User: The target is a metal-binding protein from Rhodobacterales: MRPEKGDAVISVCANCEGGVALYEALGALVGDEPLRLVPCMNACAQGGALAIREPGREAYLFGGVSAAMAPDLVTFLRLYRAAPKGRIEDARPMGALRHCLIGRIPA

The starting antibody Fv, numbered sequentially along each chain, is: VH: QVQLVQSGAEVKKPGASVKVSCKASGYTFTSYFMHWVRQAPGQGLEWMGEIFPSDGDTNYNEKFKSRVTMTRDTSTSTVYMELSSLRSEDTAVYYCARESSRIGLTLWGQGTTVTVSS VL: DIQMTQSPSSLSASVGDRVTITCRASQGIYKFLAWYQQKPGKAPKLLIYSASKLHTGVPSRFSGSGSGTDFTFTISSLQPEDIATYYCQQYFITIWTFGQGTKLEIK

Computed backbone of the complex, before any changes:
């Protein structure tokens, strides 16, 4: 049984080193959430940049994300859906991804 | 079942506006990007832009950006494309098409013919 | 913007022939290329995505290959119902672009 589909859009920087690999790895793990390659997010300093947004929820920008962190991003999505307004108070379950946060944009 | 049904043919004069509707059924309307593609008589396909129905966020082809507006009504599962300041070269069939993530435009409306004549 | 150039613009072939259409992108798009078929008076129909993957229900005589900038679409044995115009389309970045189309006729 699949959990309720969320309306989050996952955007991966197409031009960052490792971005296409991250897109492919994440695509293998997420359901039918919109997963898009987008032009430069100006956050590529250490590798893949990735943004998650959903209406009524905080948006998150990560940088330095590797394809190996795709499972941590699935964990992020579960926490994000469960959190009021998408605001995650405890990042520890996200593993290495928790160190990649560049910013949050209030809903 | 799963379908996109567009509004009927329109005849307009230069300088007018047209608003084409595209009603979705059989799937979760807010979860998939909707695109608009047009085709002038005897010509190829031209991508006009996209809308994400959940938040109404749009991304337009620069060619149309000053004249196109895409909107949606989540209560009726309908997207709209409005093109203003019509010219004769805007005569075309206008399609809505739903994106399946990582695959492409897998579901198309039947098309709406817009004719612009003086 | 990424321009997509198809070759040839039109061709005629006999039933049973192998038909090849090429598509060139103005910059690298990895494998994020789709092929559409459009029969007269109808909306386009997706045939191939990810350069080489057949969409559900598409006959196996259709195939695609390539990556980067150069892509090929093949019909292994042309059938009468394959009279159509064929379009390539890049979906690597969010301003999507189509090739100009290849009109295929039966001799």
């Amino acid at each position: 049984m699949r959990p309720e589909k969320g309306d989050a859009v996952i955007s991966v920087c197409a031009n960052c080193e490792g971005g296409v690999a991250l897109y492919e790895a994440l695509g293998a793990l997420v359901g039918d959430e919109p997963l898009r390659l987008v032009p430069c997010m100006n956050a590529c300093a250490q590798g893949g940049a990735l943004a998650i947004r959903e209406p009524g929820r905080e948006a998150y920008l990560f940088g330095g994300v590797s394809a190996a962190m795709a499972p941590d991003l699935v964990t992020f999505l579960r926490l994000y859906r469960a959190a009021p307004k998408g605001r995650i108070e405890d990042a520890r379950p996200m593993g290495a991804l928790r160190h990649c946060l560049i910013g949050r944009i209030p809903a | 079942q799963v379908q996109l049904v567009q509004s009927g043919a329109e005849v307009k004069k230069p300088g007018a506006s047209v608003k084409v509707s595209c009603k979705a059924s059989g799937y979760t309307f807010t979860s998939y990007f909707m695109h608009w593609v047009r085709q002038a008589p005897g010509q190829g396909l031209e991508w006009m832009g996209e809308i994400f129905p959940s938040d109404g966020d749009t991304n337009y082809n620069e060619k149309f950006k000053s004249r196109v507006t895409m909107t949606r009504d989540t209560s009726t599962s309908t997207v709209y494309m409005e093109l203003s300041s019509l010219r004769s070269e805007d005569t075309a069939v206008y399609y809505c098409a739903r994106e399946s993530s990582r695959i492409g435009l897998t579901l198309w409306g039947q098309g709406t013919t817009v004719t612009v004549s003086s | 913007d990424i321009q997509m150039t198809q070759s040839p613009s039109s061709l005629s072939a006999s039933v049973g022939d192998r038909v090849t259409i090429t598509c060139r992108a103005s910059q690298g798009i990895y494998k994020f290329l789709a092929w559409y078929q459009q029969k007269p008076g109808k909306a386009p129909k997706l045939l191939i995505y990810s350069a080489s993957k057949l969409h559900t229900g598409v006959p196996s005589r259709f195939s695609g290959s390539g990556s980067g900038t150069d892509f090929t679409f093949t019909i292994s044995s042309l059938q009468p119902e394959d009279i159509a115009t064929y379009y390539c389309q890049q979906y690597f970045i969010t301003i999507w672009t189509f090739g100009q189309g290849t009109k295929l006729e039966i001799k």

Expert: All structures and binding changes here come from a computational model assessing predicted interfaces, not from measurement.

User: In which direction does light T94D push predicted binding?

Expert: Nowhere; it stays about level. Light Thr94 only grazes target Arg36 and Pro39, whereas aspartate rests against Pro39. Heavy Thr30 also gains a hydrogen bond to target Asp7, and light Ile93 meets target Val38, but these additions bring no clear benefit. The starting design remains the incumbent.

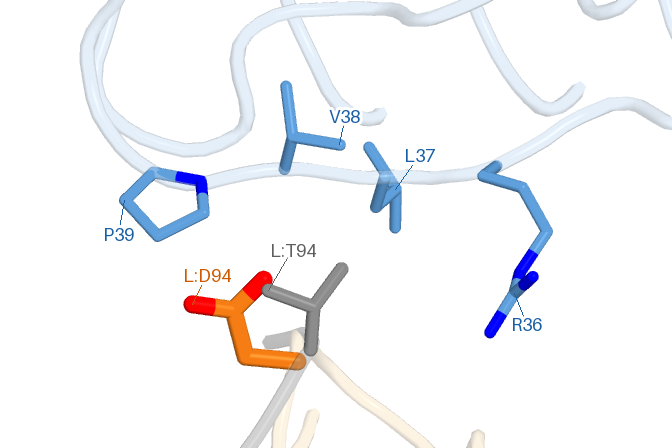
Light T94D near target Arg36 to Pro39, with the old side chain gray, the new one orange and target residues blue. The close-ups each come from a single predicted structure, whose polar contacts are dashed; the discussion ignores those that don't recur across predictions.

User: Does heavy S101V improve complementarity with the target?

Expert: No, predicted binding is essentially unchanged, so serine stays. Valine replaces its hydrogen bond to the target Leu35 backbone with packing on that residue. Neighbouring heavy Arg102 trades backbone bonds at target Gly31 and Glu33 for one at Gly27. The gains and losses may cancel.

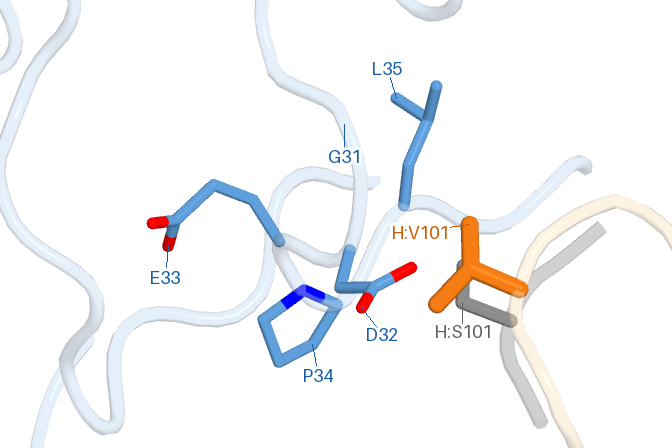
Heavy S101V beside the target stretch from Gly31 to Leu35.

User: For the light T94Y mutant, what is the direction of any change?

Expert: No real shift is predicted. Like aspartate, tyrosine turns a glancing contact with target Pro39 into packing, and heavy Thr30 bonds to target Asp7. Such different side chains faring alike suggests a tolerant position. Threonine stays.

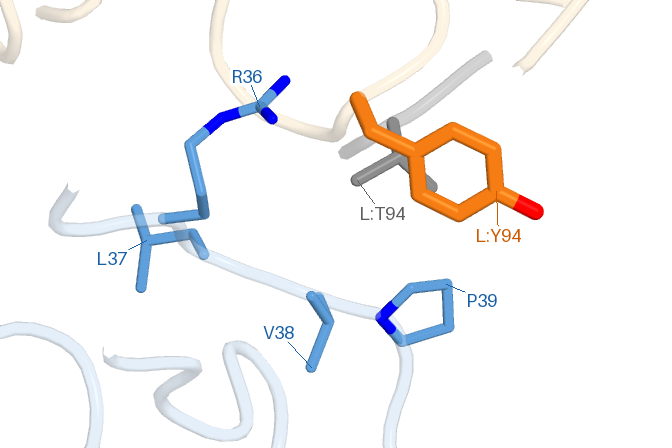
Light T94Y with target Arg36, Leu37, Val38 and Pro39.

User: Does light F32Y sacrifice binding strength?

Expert: No, predicted strength improves, and this mutant becomes the incumbent. The ring in CDR-L1 still lies against target Val20, Tyr23 and Leu37, while the added hydroxyl hydrogen-bonds to target Glu24. The gain probably comes from reaching a polar partner without giving up hydrophobic packing.

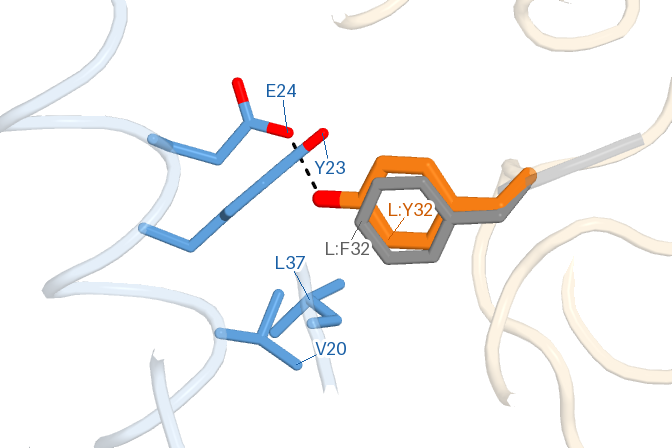
Light F32Y among target Val20, Tyr23, Glu24 and Leu37.

User: What is the expected outcome of heavy F52T relative to the incumbent?

Expert: Binding is likely impaired, so the substitution is dropped. This CDR-H2 phenylalanine covers target Val9 and Pro34, while threonine merely brushes Val9 and Arg36 and seems too short for that nonpolar patch. The salt bridge from light Lys31 to target Glu24 also disappears.

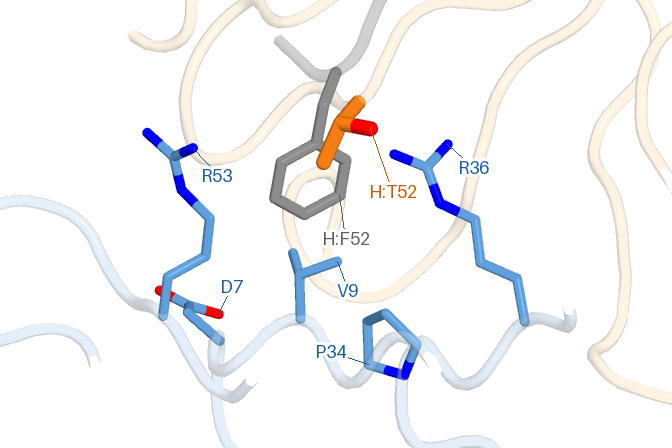
Heavy F52T with target Val9, Pro34 and Arg36.

User: Which way does light F92L move binding?

Expert: Sharply downward in the prediction, so phenylalanine stays. From CDR-L3, its ring spans target Ala14, Val20 and Leu37; leucine reaches only Leu37. Light Tyr32 also loses its packing on target Val20 and Leu37, suggesting that the two rings support each other and that hydrophobicity alone is insufficient.

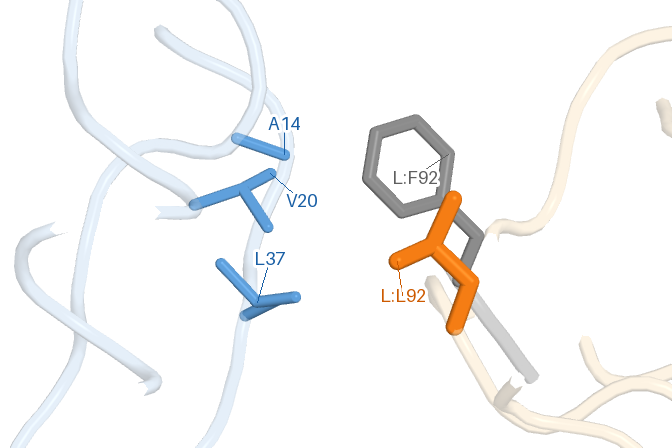
Light F92L with target Ala14, Val20 and Leu37.

User: Does light T94D improve the fit now that light Tyr32 is present?

Expert: No, computed binding is about the same. Aspartate again settles against target Pro39, while light Tyr32 and Ile93 add packing on target Glu24 and Leu37, respectively. Extra contacts need not mean a better design, and threonine is kept.

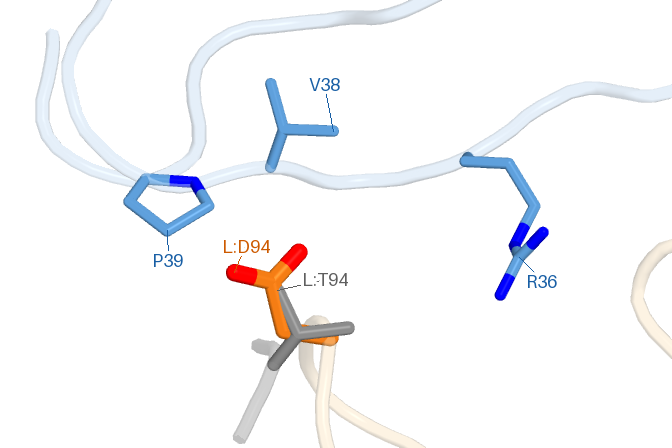
Light T94D with target Arg36, Val38 and Pro39.

User: For heavy D57Y, indicate the direction of any binding change.

Expert: The model shows no clear movement. Heavy Asp57 forms a salt bridge with target Arg53, which tyrosine only skims. That bridge appears dispensable, perhaps because heavy Asp55 also pairs with the same arginine. The incumbent stands.

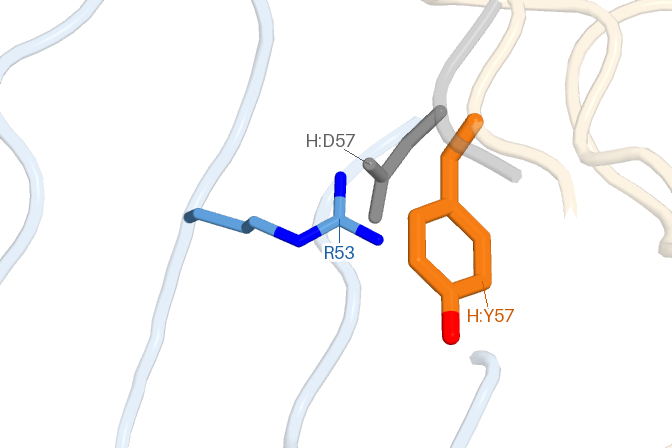
Heavy D57Y beside target Arg53.

User: Does light Y30I cost any binding strength?

Expert: Yes, predicted strength falls, and tyrosine is retained. Light Tyr30 leans on target Val20, whereas isoleucine makes no lasting target contact, probably for lack of reach. New contacts from heavy Thr30 and Ser31 to target Asp7 and Lys5 do not compensate.

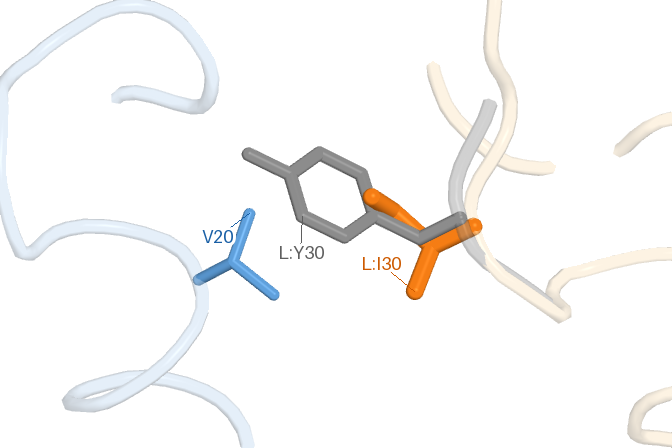
Light Y30I near target Val20.

User: Report the expected outcome of heavy F52Y against the incumbent.

Expert: Binding is likely improved, and the substitution joins light F32Y in the new incumbent. Tyrosine preserves the packing on target Val9 and Pro34, adds packing on Asp7 and hydrogen-bonds to its backbone. Heavy Thr30 bonds to that aspartate too. Again, a hydroxyl seems to help by anchoring an already well-placed ring.

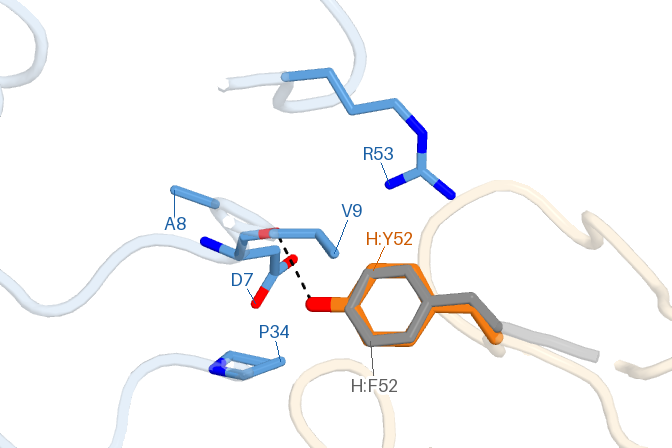
Heavy F52Y with target Asp7, Val9 and Pro34.

User: In which direction does light Y30T push binding?

Expert: Downward, by prediction, so it is set aside. Threonine hardly reaches target Val20, where tyrosine packs, and light Tyr32 loses its hold on that valine as well. With isoleucine also falling short, this position appears to prefer a long aromatic side chain to a short branched one.

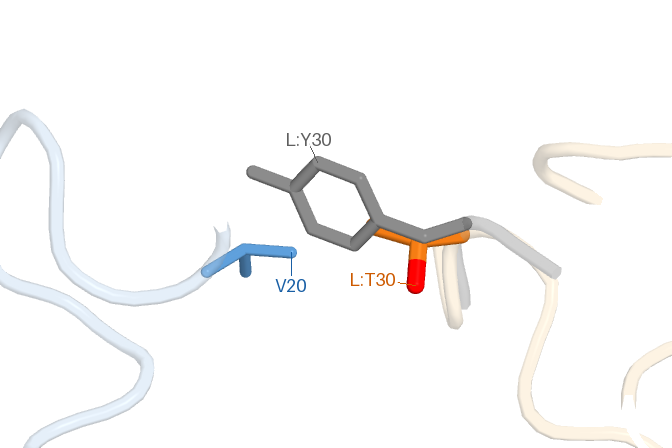
Light Y30T near target Val20.

User: Does heavy D55G make the interface more complementary?

Expert: No, modelled binding worsens, and aspartate stays. Glycine gives up the salt bridge to target Arg53 and most of the contact with Pro55, and may also loosen CDR-H2. Heavy Asp55 looks more important than heavy Asp57, though their different replacements make the comparison imperfect.

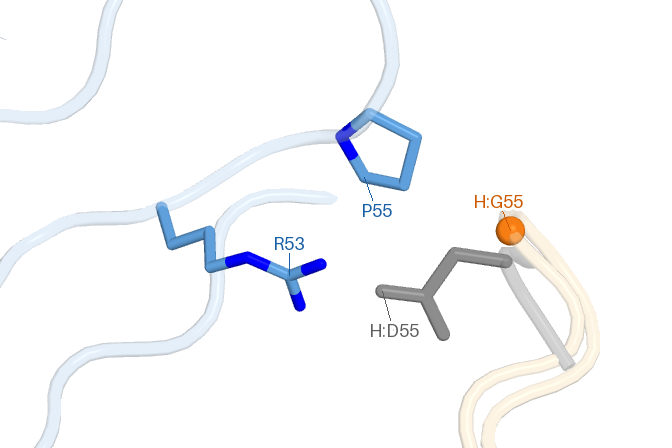
Heavy D55G with target Arg53 and Pro55.

User: For the light I93V mutant, which way does binding shift, if at all?

Expert: Neither way appreciably, according to the model. Isoleucine sits against target Val38, while the shorter valine has only faint contact with target Ala14 and Leu37. The lost packing seems to contribute little, and the incumbent is unchanged.

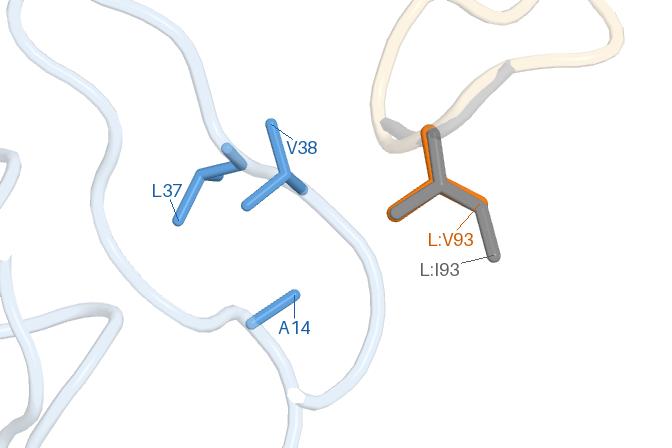
Light I93V with target Ala14, Leu37 and Val38.

User: Does heavy Y52E give up binding strength?

Expert: Yes, the predicted loss is large, so tyrosine remains. Glutamate forms a salt bridge with target Arg53 but abandons the packing on Asp7, Val9 and Pro34 and the backbone hydrogen bond. Heavy Asp57 loses its own bridge to that arginine, and heavy Ser54 its bond to target Asp7. The new charge pair apparently just displaces another, at the cost of the ring.

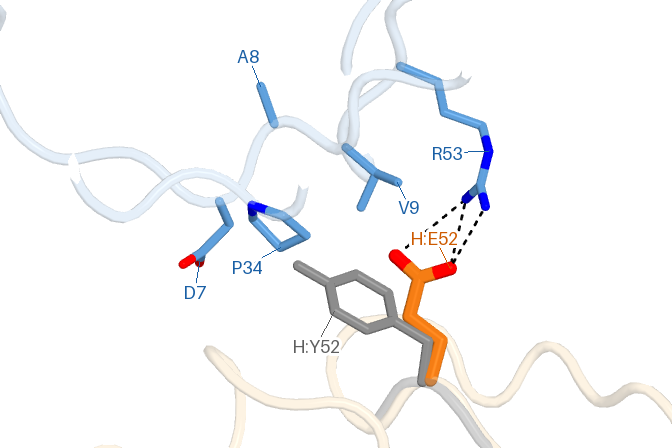
Heavy Y52E with target Asp7, Val9, Pro34 and Arg53.

User: How is heavy E99R expected to compare with the incumbent?

Expert: Binding is likely much weaker, and the mutant is discarded. Heavy Glu99 in CDR-H3 forms a salt bridge with target Arg36. Arginine only grazes target Tyr23, Leu35 and Arg36, and plausibly turns attraction into repulsion. Heavy Tyr52 and Ser54 also lose contacts with target Asp7.

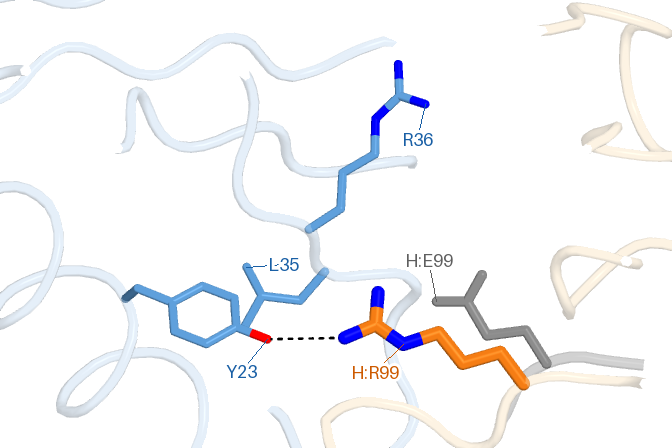
Heavy E99R with target Tyr23, Leu35 and Arg36.

User: Where does light I93T take binding?

Expert: Upward in the prediction, making this mutant the incumbent. Packing moves from target Val38 to Pro39. Since similarly sized valine brings no gain, the hydroxyl may matter more than the reduced bulk, but no hydrogen bond to the target appears, and the contacts explain this only partly.

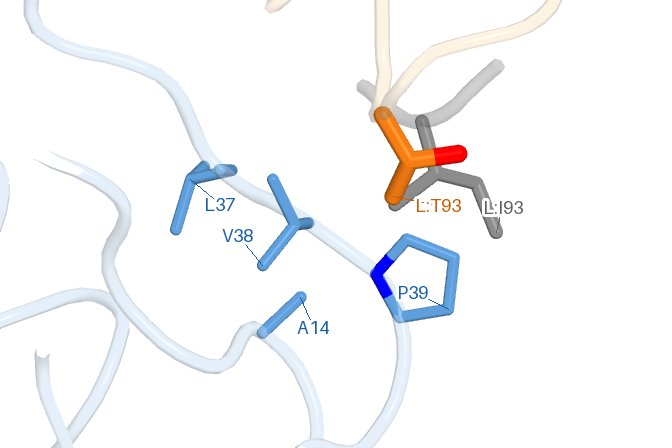
Light I93T with target Ala14, Leu37, Val38 and Pro39.

User: Does heavy I103S improve complementarity at the interface?

Expert: No, predicted binding worsens greatly, so isoleucine is kept. Neither side chain touches the target consistently, so direct contacts cannot explain the drop. Heavy Ser101 does lose its hydrogen bond to the target Leu35 backbone, hinting that the isoleucine holds CDR-H3 in shape.

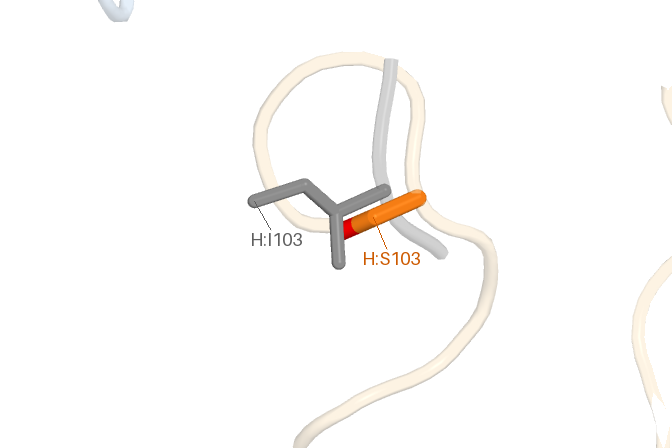
Heavy I103S, with no target residue close enough to be drawn.

User: Which design is best overall?

Expert: The one carrying light F32Y + heavy F52Y + light I93T. It is predicted to bind far better than the start, with a confidently modelled interface. Its sequence is: VH: QVQLVQSGAEVKKPGASVKVSCKASGYTFTSYFMHWVRQAPGQGLEWMGEIYPSDGDTNYNEKFKSRVTMTRDTSTSTVYMELSSLRSEDTAVYYCARESSRIGLTLWGQGTTVTVSS VL: DIQMTQSPSSLSASVGDRVTITCRASQGIYKYLAWYQQKPGKAPKLLIYSASKLHTGVPSRFSGSGSGTDFTFTISSLQPEDIATYYCQQYFTTIWTFGQGTKLEIK

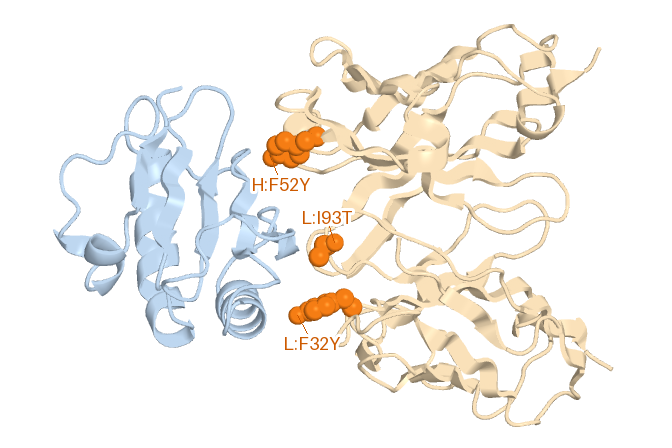
The whole final complex, with the target pale blue, the binder pale orange and side chains that differ from the start as orange spheres.

User: What does this target want from a binder?

Expert: The predictions favor aromatic rings on two nonpolar patches. Light Tyr30, Tyr32 and Phe92 cover the area around target Val20 and Leu37, while heavy Tyr52 and the untested heavy Phe33 cover target Val9 and Pro34. Tyrosine beats phenylalanine at light 32 and heavy 52, where it can hydrogen-bond to target Glu24 and the Asp7 backbone, respectively.

They also favor acidic side chains at heavy 99 and 55, facing target Arg36 and Arg53, along with threonine at light 93 and isoleucine at heavy 103, probably as loop support. Light 94, heavy 57 and heavy 101 tolerate the substitutions tried. The changes to avoid are swapping those rings for smaller side chains, facing target Arg36 with a positive charge, stripping heavy Asp55 of its side chain, and making heavy 103 small and polar.